Nanobody variants against an antitoxin toxin-binding domain

The target was the antitoxin Xre/MbcA/ParS-like toxin-binding domain-containing protein from Marinobacteraceae.

Target sequence: MPDQTEPNNTGVPESGDVNFPGQQSLSELKSVVWSEALDLFEGNEKEAREWMSRNRPFLGNMAPEDMLDSHENIHRLRCFIQQIQRGVLP

Starting nanobody, numbered sequentially along the chain: DVQLVESGGGLVQPGGSLRLSCAASGFTIDDTEMGWFRQAPGKEREFIGSISSIGGSTFYAVSEKGRFTISRDNSKNTLYLQMNSLRPEDTAVYYCAAQDNNPRTDLDYWGQGTLVTVSS

Backbone model:
Amino acid sequence: MPDQTEPNNTGVPESGDVNFPGQQSLSELKSVVWSEALDLFEGNEKEAREWMSRNRPFLGNMAPEDMLDSHENIHRLRCFIQQIQRGVLP
Amino acid sequence: DVQLVESGGGLVQPGGSLRLSCAASGFTIDDTEMGWFRQAPGKEREFIGSISSIGGSTFYAVSEKGRFTISRDNSKNTLYLQMNSLRPEDTAVYYCAAQDNNPRTDLDYWGQGTLVTVSS
């Protein structure tokens, strides 16, 4: 009688993105991050993709696209984008 | 011209403390995201932490485990790194940096570094 078989019965969401209730999923947050990156370049998708692909010293030598793997990394990246947006305001 | 000059490095015994300073000129540090980095011999430069231009909040690399504190003194245009409980593996050249706010460039600004040696 293994106890390891009960994760589905705890009320914790079991969809592809594991979240607490009321928290945005990783899929939702990825979309938000890409929208924010596009906004840095006024909708220029090519520039946004290139920006997302480059390693950044202030992100611990990670590229933004490699930080979409967890809520913690996405939060850090969104804060990083916010710093840049503050300096680029219209 | 932008210039960053680190100071306060030196020899310290394990368990000791040091405070590093980074004097900035050519810009105002409270308008810029500032950070501390280090590079040990034979290793890549490592991010330690940063202080935000928005509200002055700080972010630290997980590996620092609360031993290091970043602060600034806007009246002196100076960034600080307080390092406590130093260990031999903290031996490195420590760099101050300022992030360029232009997303179309990769032109961060760097100081020349100050050496910290942790040894008996």

All structures and effects on binding were computed, so they are plausible predictions and not measurements.

The first candidate, Ser52Asn in CDR2, was predicted to bind about as well as the starting template. Serine had hydrogen-bonded to target Gln83, whereas asparagine only grazed Gln83 and Cys79. Elsewhere, binder Phe27 and Thr32 settled against target Leu89, and binder Asn102 against target Val88, which may have offset the lost bond. The substitution was not kept.

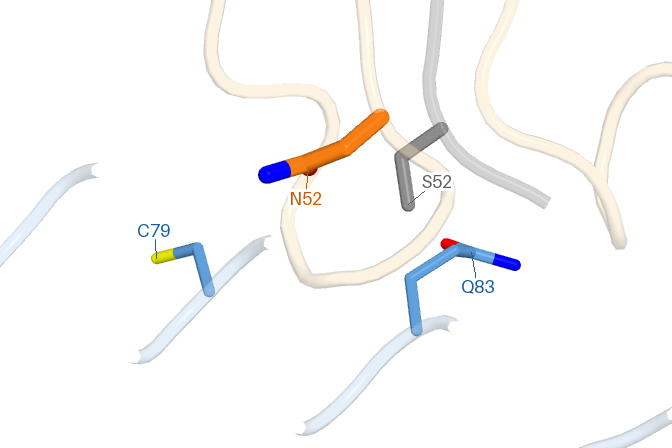
Ser52Asn beside target Cys79 and Gln83, with the old side chain gray, the new one orange and target residues blue. Only one of the repeated predictions is pictured each time, with dashes for its possible hydrogen bonds; the text counts only contacts that most of the models share.

A candidate carrying Glu33His in CDR1 and Ile54Thr in CDR2 matched the template in predicted binding. Histidine kept the glutamate's contacts with target Phe58 and Gln83 and added Phe80. The smaller threonine gave up most of the isoleucine's packing on target Gln82, Gln83 and Arg86, and binder Ser53 lost its backbone hydrogen bond to that arginine. Gains and losses may have cancelled, and the template stayed.

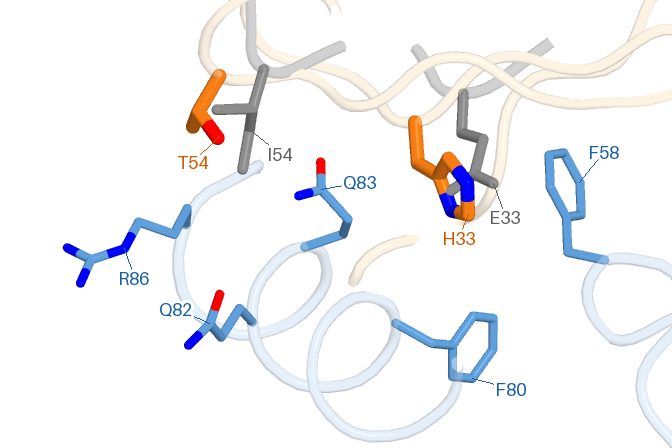
Glu33His and Ile54Thr with target Phe58, Phe80, Gln82, Gln83 and Arg86.

The binder was next changed by Ser53Phe in CDR2 and Ala97Thr in CDR3, and predicted binding suffered. Ser53 had hydrogen-bonded to target Gln83 and Arg86, while Ala97 had rested against target Phe58. Either larger side chain might have crowded its site, but the complex could not be modelled reliably enough to tell. Both were dropped.

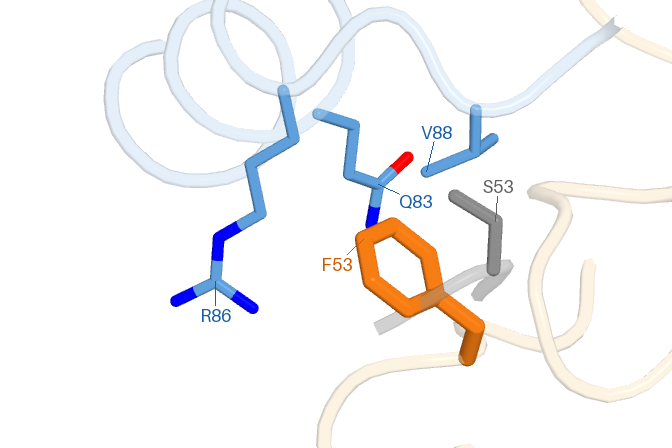
Ser53Phe with target Gln83, Arg86 and Val88.

Against the template, Ile54Gln with Phe59Tyr, both in CDR2, came out equivalent in predicted binding. Glutamine made no lasting contact where isoleucine had lain along the target helix, and binder Ser53 again lost its backbone bond to target Arg86. Tyrosine leaned on target Arg76 just as phenylalanine had. The isoleucine's packing seemed dispensable here, and neither substitution was adopted.

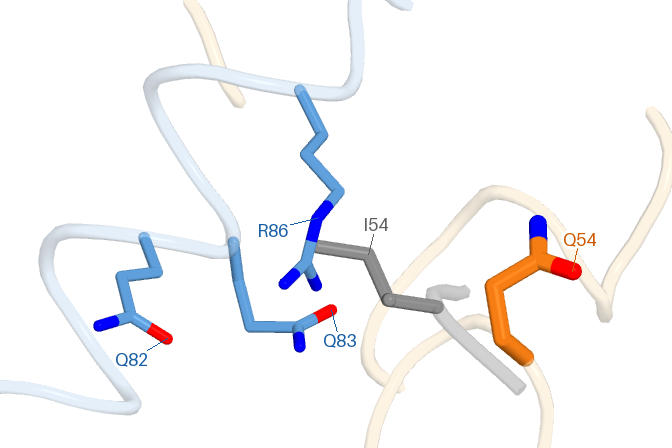
Ile54Gln with target Gln82, Gln83 and Arg86.

With Phe59Tyr and the CDR3 substitution Asp106Glu, the binder was expected to perform on a par with the template. This time the tyrosine added a hydrogen bond to target Arg76. Glutamate preserved the aspartate's salt bridges to target Arg54 and Arg56, suggesting that these flexible arginines could accommodate an acid of either length. The template was retained.

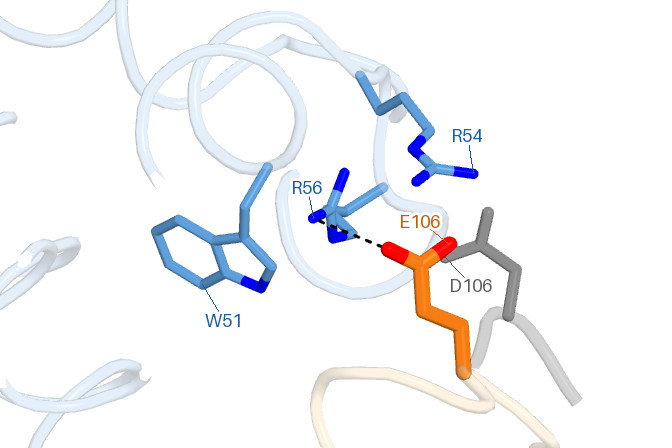
Asp106Glu with target Trp51, Arg54 and Arg56.

Introducing Ser53Tyr alone had no net effect on computed binding and was not carried forward. In place of the serine's hydrogen bonds, tyrosine lay against target Gln83 and Arg86 and bonded to the Gln83 backbone. Binder Glu33 gained a hydrogen bond to target Gln83, while binder Ile54 left target Gln82. Since an aromatic ring fitted here, bulk at position 53 became a less likely explanation for the earlier Ser53Phe and Ala97Thr result.

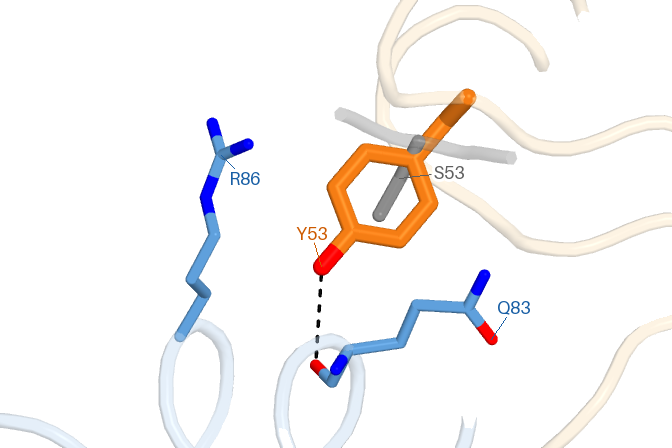
Ser53Tyr with target Gln83 and Arg86.

Compared with the template, Ala98Leu with Pro103Phe in CDR3 gave weaker predicted binding. Position 98 only brushed target Phe58 with either side chain. Proline had nestled against target Phe41, Ile84 and Val88, and phenylalanine traded the Val88 contact for Leu40. The patch remained hydrophobic, so the cost may have come from losing proline's hold on the loop or from accommodating leucine. The pair was discarded.

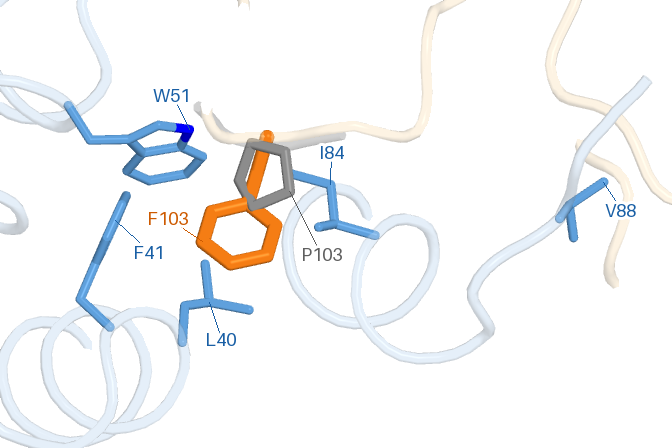
Pro103Phe with target Leu40, Phe41, Trp51, Ile84 and Val88.

The candidate bearing Arg104Tyr and Asp108Leu in CDR3 outperformed the template in predicted binding. Tyrosine gave up the arginine's salt bridge to target Glu47 but packed against that residue and Phe41. Aspartate had sat against target Phe58, and leucine covered both Phe58 and Pro57, although binder Trp110 lost touch with the proline. Binder Glu33 also gained a hydrogen bond to target Gln83. Replacing a charge with a hydrocarbon beside this nonpolar loop was a plausible source of the gain, but neither substitution was tested alone. This candidate became the template.

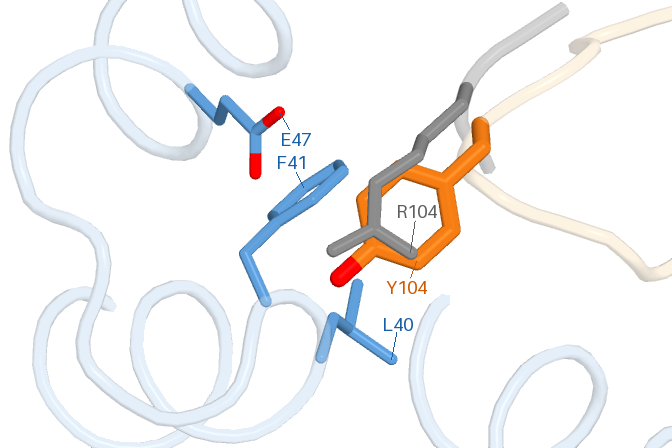
Arg104Tyr with target Leu40, Phe41 and Glu47.

CDR3 was then altered by Asp100Pro, and predicted binding improved. Aspartate had only skimmed target Leu89, and proline made similarly light contact with Ile84, Leu89 and Pro90. The clearer changes were nearby: binder Asn101 hydrogen-bonded to the backbone of target Gly87 and paired backbone to backbone with Leu89, while binder Tyr109 bonded to the backbone of target Pro90. Proline probably held the loop in a shape that suited the target's C-terminal tail. It was carried into the template.

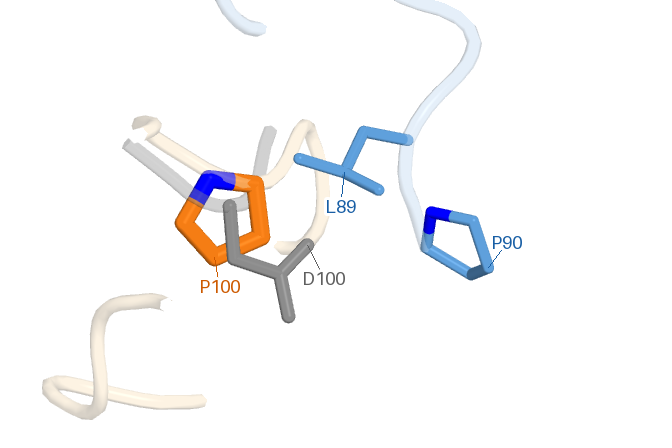
Asp100Pro with target Leu89 and Pro90.

Set against this template, Ile54Tyr was equivalent in modelled binding. Isoleucine had touched target Gln82 and Gln83, whereas tyrosine spread over Cys79, Gln82 and Arg86 and bonded through its backbone to Gln83. Binder Glu33 lost its own hydrogen bond to that glutamine. The wider coverage brought no evident benefit, and isoleucine stayed.

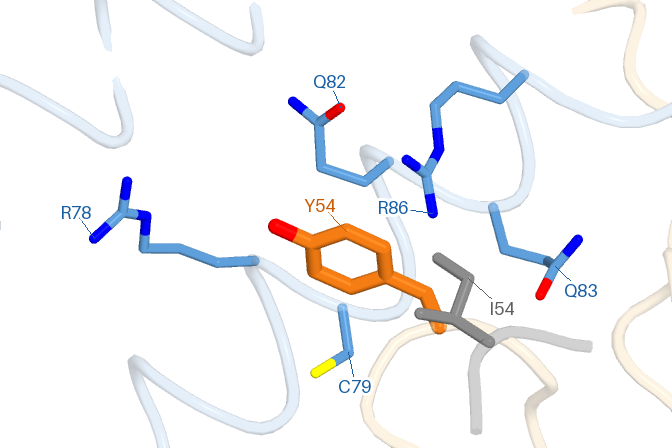
Ile54Tyr with target Arg78, Cys79, Gln82, Gln83 and Arg86.

A binder carrying Asp106Leu and Leu108Ile fell short of the template in predicted binding. Leucine at 106 still touched target Arg54 but could not replace the salt bridges to Arg54 and Arg56. Isoleucine at 108 kept the contacts with target Pro57 and Phe58, while binder Asn101 lost its hydrogen bonds to target Gly87 and Leu89. The missing charge was the likelier cause, though the branched isoleucine could also have shifted the loop. Neither was kept.

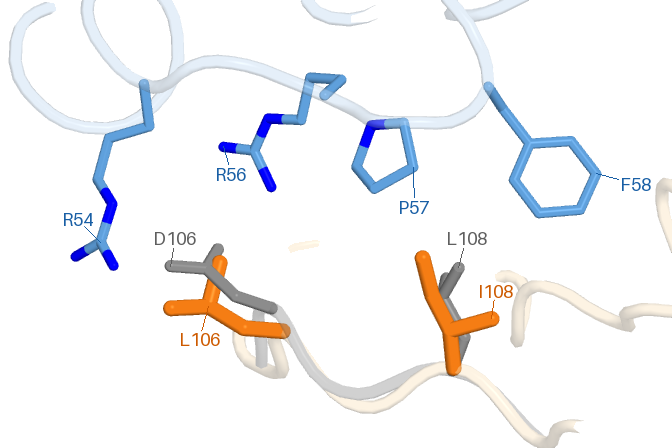
Asp106Leu and Leu108Ile with target Arg54, Arg56, Pro57 and Phe58.

Combining Ser50Ile in CDR2 with Asp106Gly led to a large predicted loss of binding. Ser50 had lain against target Phe58, and Asp106 had paired with target Arg54 and Arg56. No dependable bound arrangement emerged, so the new contacts were unknown. Glycine necessarily removed the charge, and isoleucine may have been too large beside the target's phenylalanine. The template stood.

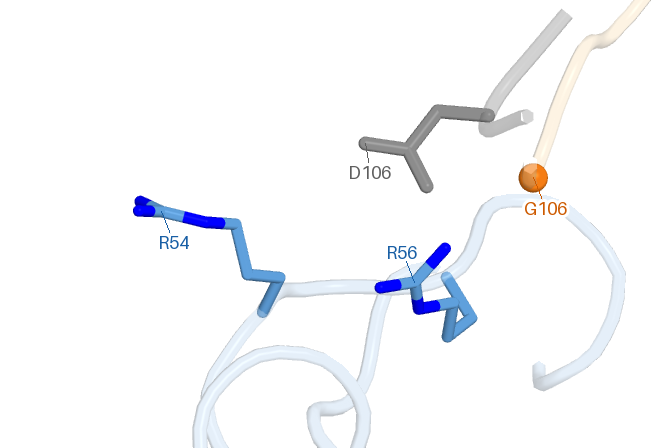
Asp106Gly with target Arg54 and Arg56.

Relative to the template, Pro100Tyr with Pro103Met was predicted to bind far more weakly. Tyrosine packed against target Val88 in place of the proline's light contacts, and methionine kept target Leu40 and Phe41 but lost Ile84. Binder Phe27 and Thr32 came away from target Leu89, and binder Ser53 lost a hydrogen bond to target Gln83. Removing both prolines may have loosened CDR3 and disturbed the neighbouring loops. The candidate was set aside.

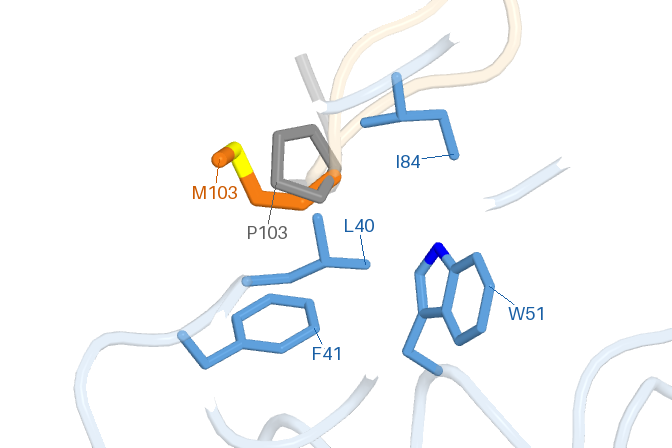
Pro103Met with target Leu40, Phe41, Trp51 and Ile84.

The candidate with Ser52Asn and Tyr104Arg surpassed the template in computed binding. The restored arginine kept the tyrosine's packing on target Phe41 and Glu47 and added salt bridges to Glu42 and Glu47. Asparagine replaced the serine's hydrogen bond to target Gln83 with packing, and binder Asp31 made a backbone bond to that glutamine as binder Glu33 withdrew from it. Charge pairing was an attractive explanation, since Ser52Asn alone had been neutral, but that was on a different template. Both substitutions went forward.

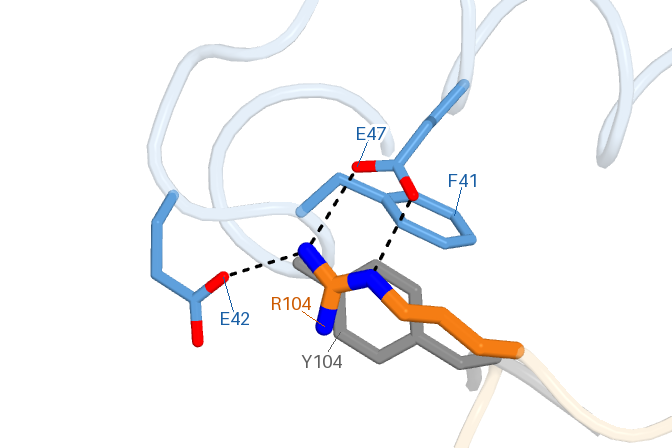
Tyr104Arg with target Phe41, Glu42 and Glu47.

Trimming the new template by Ile54Gly impaired predicted binding. Isoleucine had covered target Cys79, Gln82, Gln83 and Arg86, and glycine held no stable contact. Lost packing was probably not the whole story, because glutamine had also lost contact here in an earlier pair without a net penalty. Glycine may additionally have made CDR2 too flexible. Isoleucine was retained.

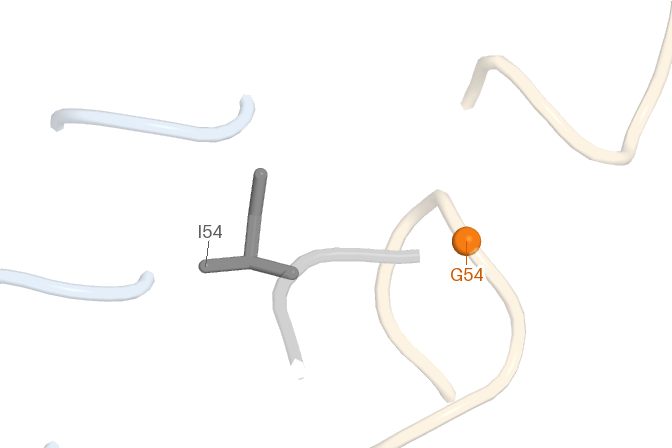
Ile54Gly, with the previous binder laid onto the new pose.

Versus the template, Ser50Tyr with Asp106Tyr was far weaker in predicted binding. Serine had packed against target Phe58 and hydrogen-bonded to Arg76, yet the larger tyrosine scarcely reached either. Tyrosine at 106 lay against target Arg54 and Arg56 without the aspartate's salt bridges, and binder Asp31 and Ser53 lost their backbone bonds to target Gln83. Poor fit at 50 and lost charge at 106 could each have contributed, and both substitutions were rejected.

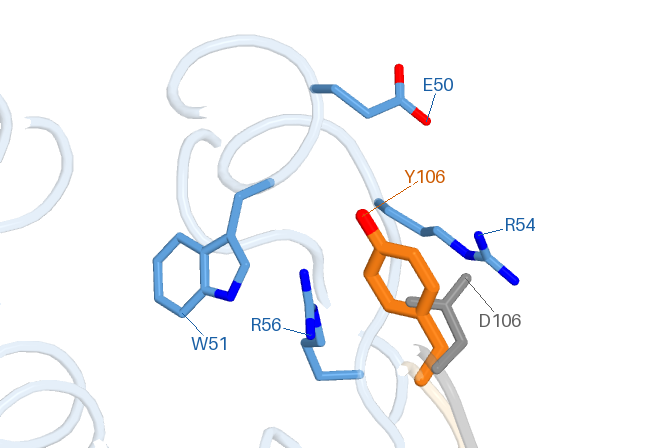
Asp106Tyr with target Glu50, Trp51, Arg54 and Arg56.

The best design overall carried Ser52Asn, Asp100Pro and Asp108Leu, with position 104 back at its starting arginine. It was predicted to bind far better than the start, with a confidently modelled interface.

Final sequence: DVQLVESGGGLVQPGGSLRLSCAASGFTIDDTEMGWFRQAPGKEREFIGSINSIGGSTFYAVSEKGRFTISRDNSKNTLYLQMNSLRPEDTAVYYCAAQPNNPRTDLLYWGQGTLVTVSS

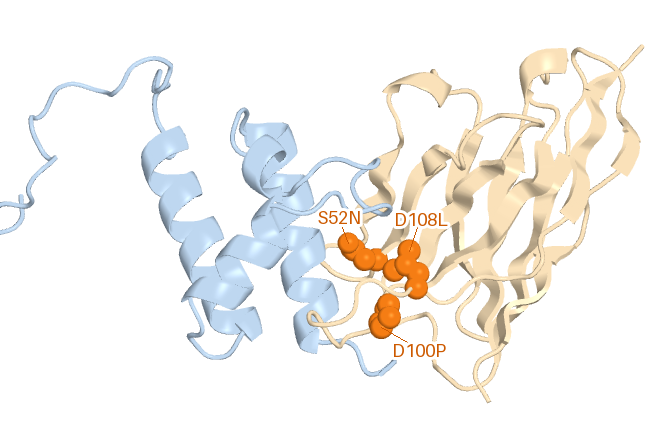
The whole final complex, with the target pale blue, the binder pale orange and the side chains that differ from the start as orange spheres.

Taken together, the predictions favored a largely nonpolar cradle for target Pro57 and Phe58, built from binder Phe37, Phe47, Ala97 and Leu108, with a small serine at 50. They also favored complementary charges in CDR3: an acid at 106, either aspartate or glutamate, for target Arg54 and Arg56, and probably arginine at 104 for target Glu42 and Glu47. Proline was preferred at binder position 100, where it appeared to help Asn101 and Tyr109 bond to the backbone of the target's tail, and it seemed well suited at 103, against target Leu40 and Phe41.

Along the target helix around Gln83, the predictions were more permissive, accepting alternative side chains at binder positions 52, 53, 54 and 59, though not glycine at 54. They disfavored every candidate that removed the acid at 106, enlarged Ser50 or replaced a CDR3 proline, although each of those changes came with a second substitution and its individual cost remained uncertain.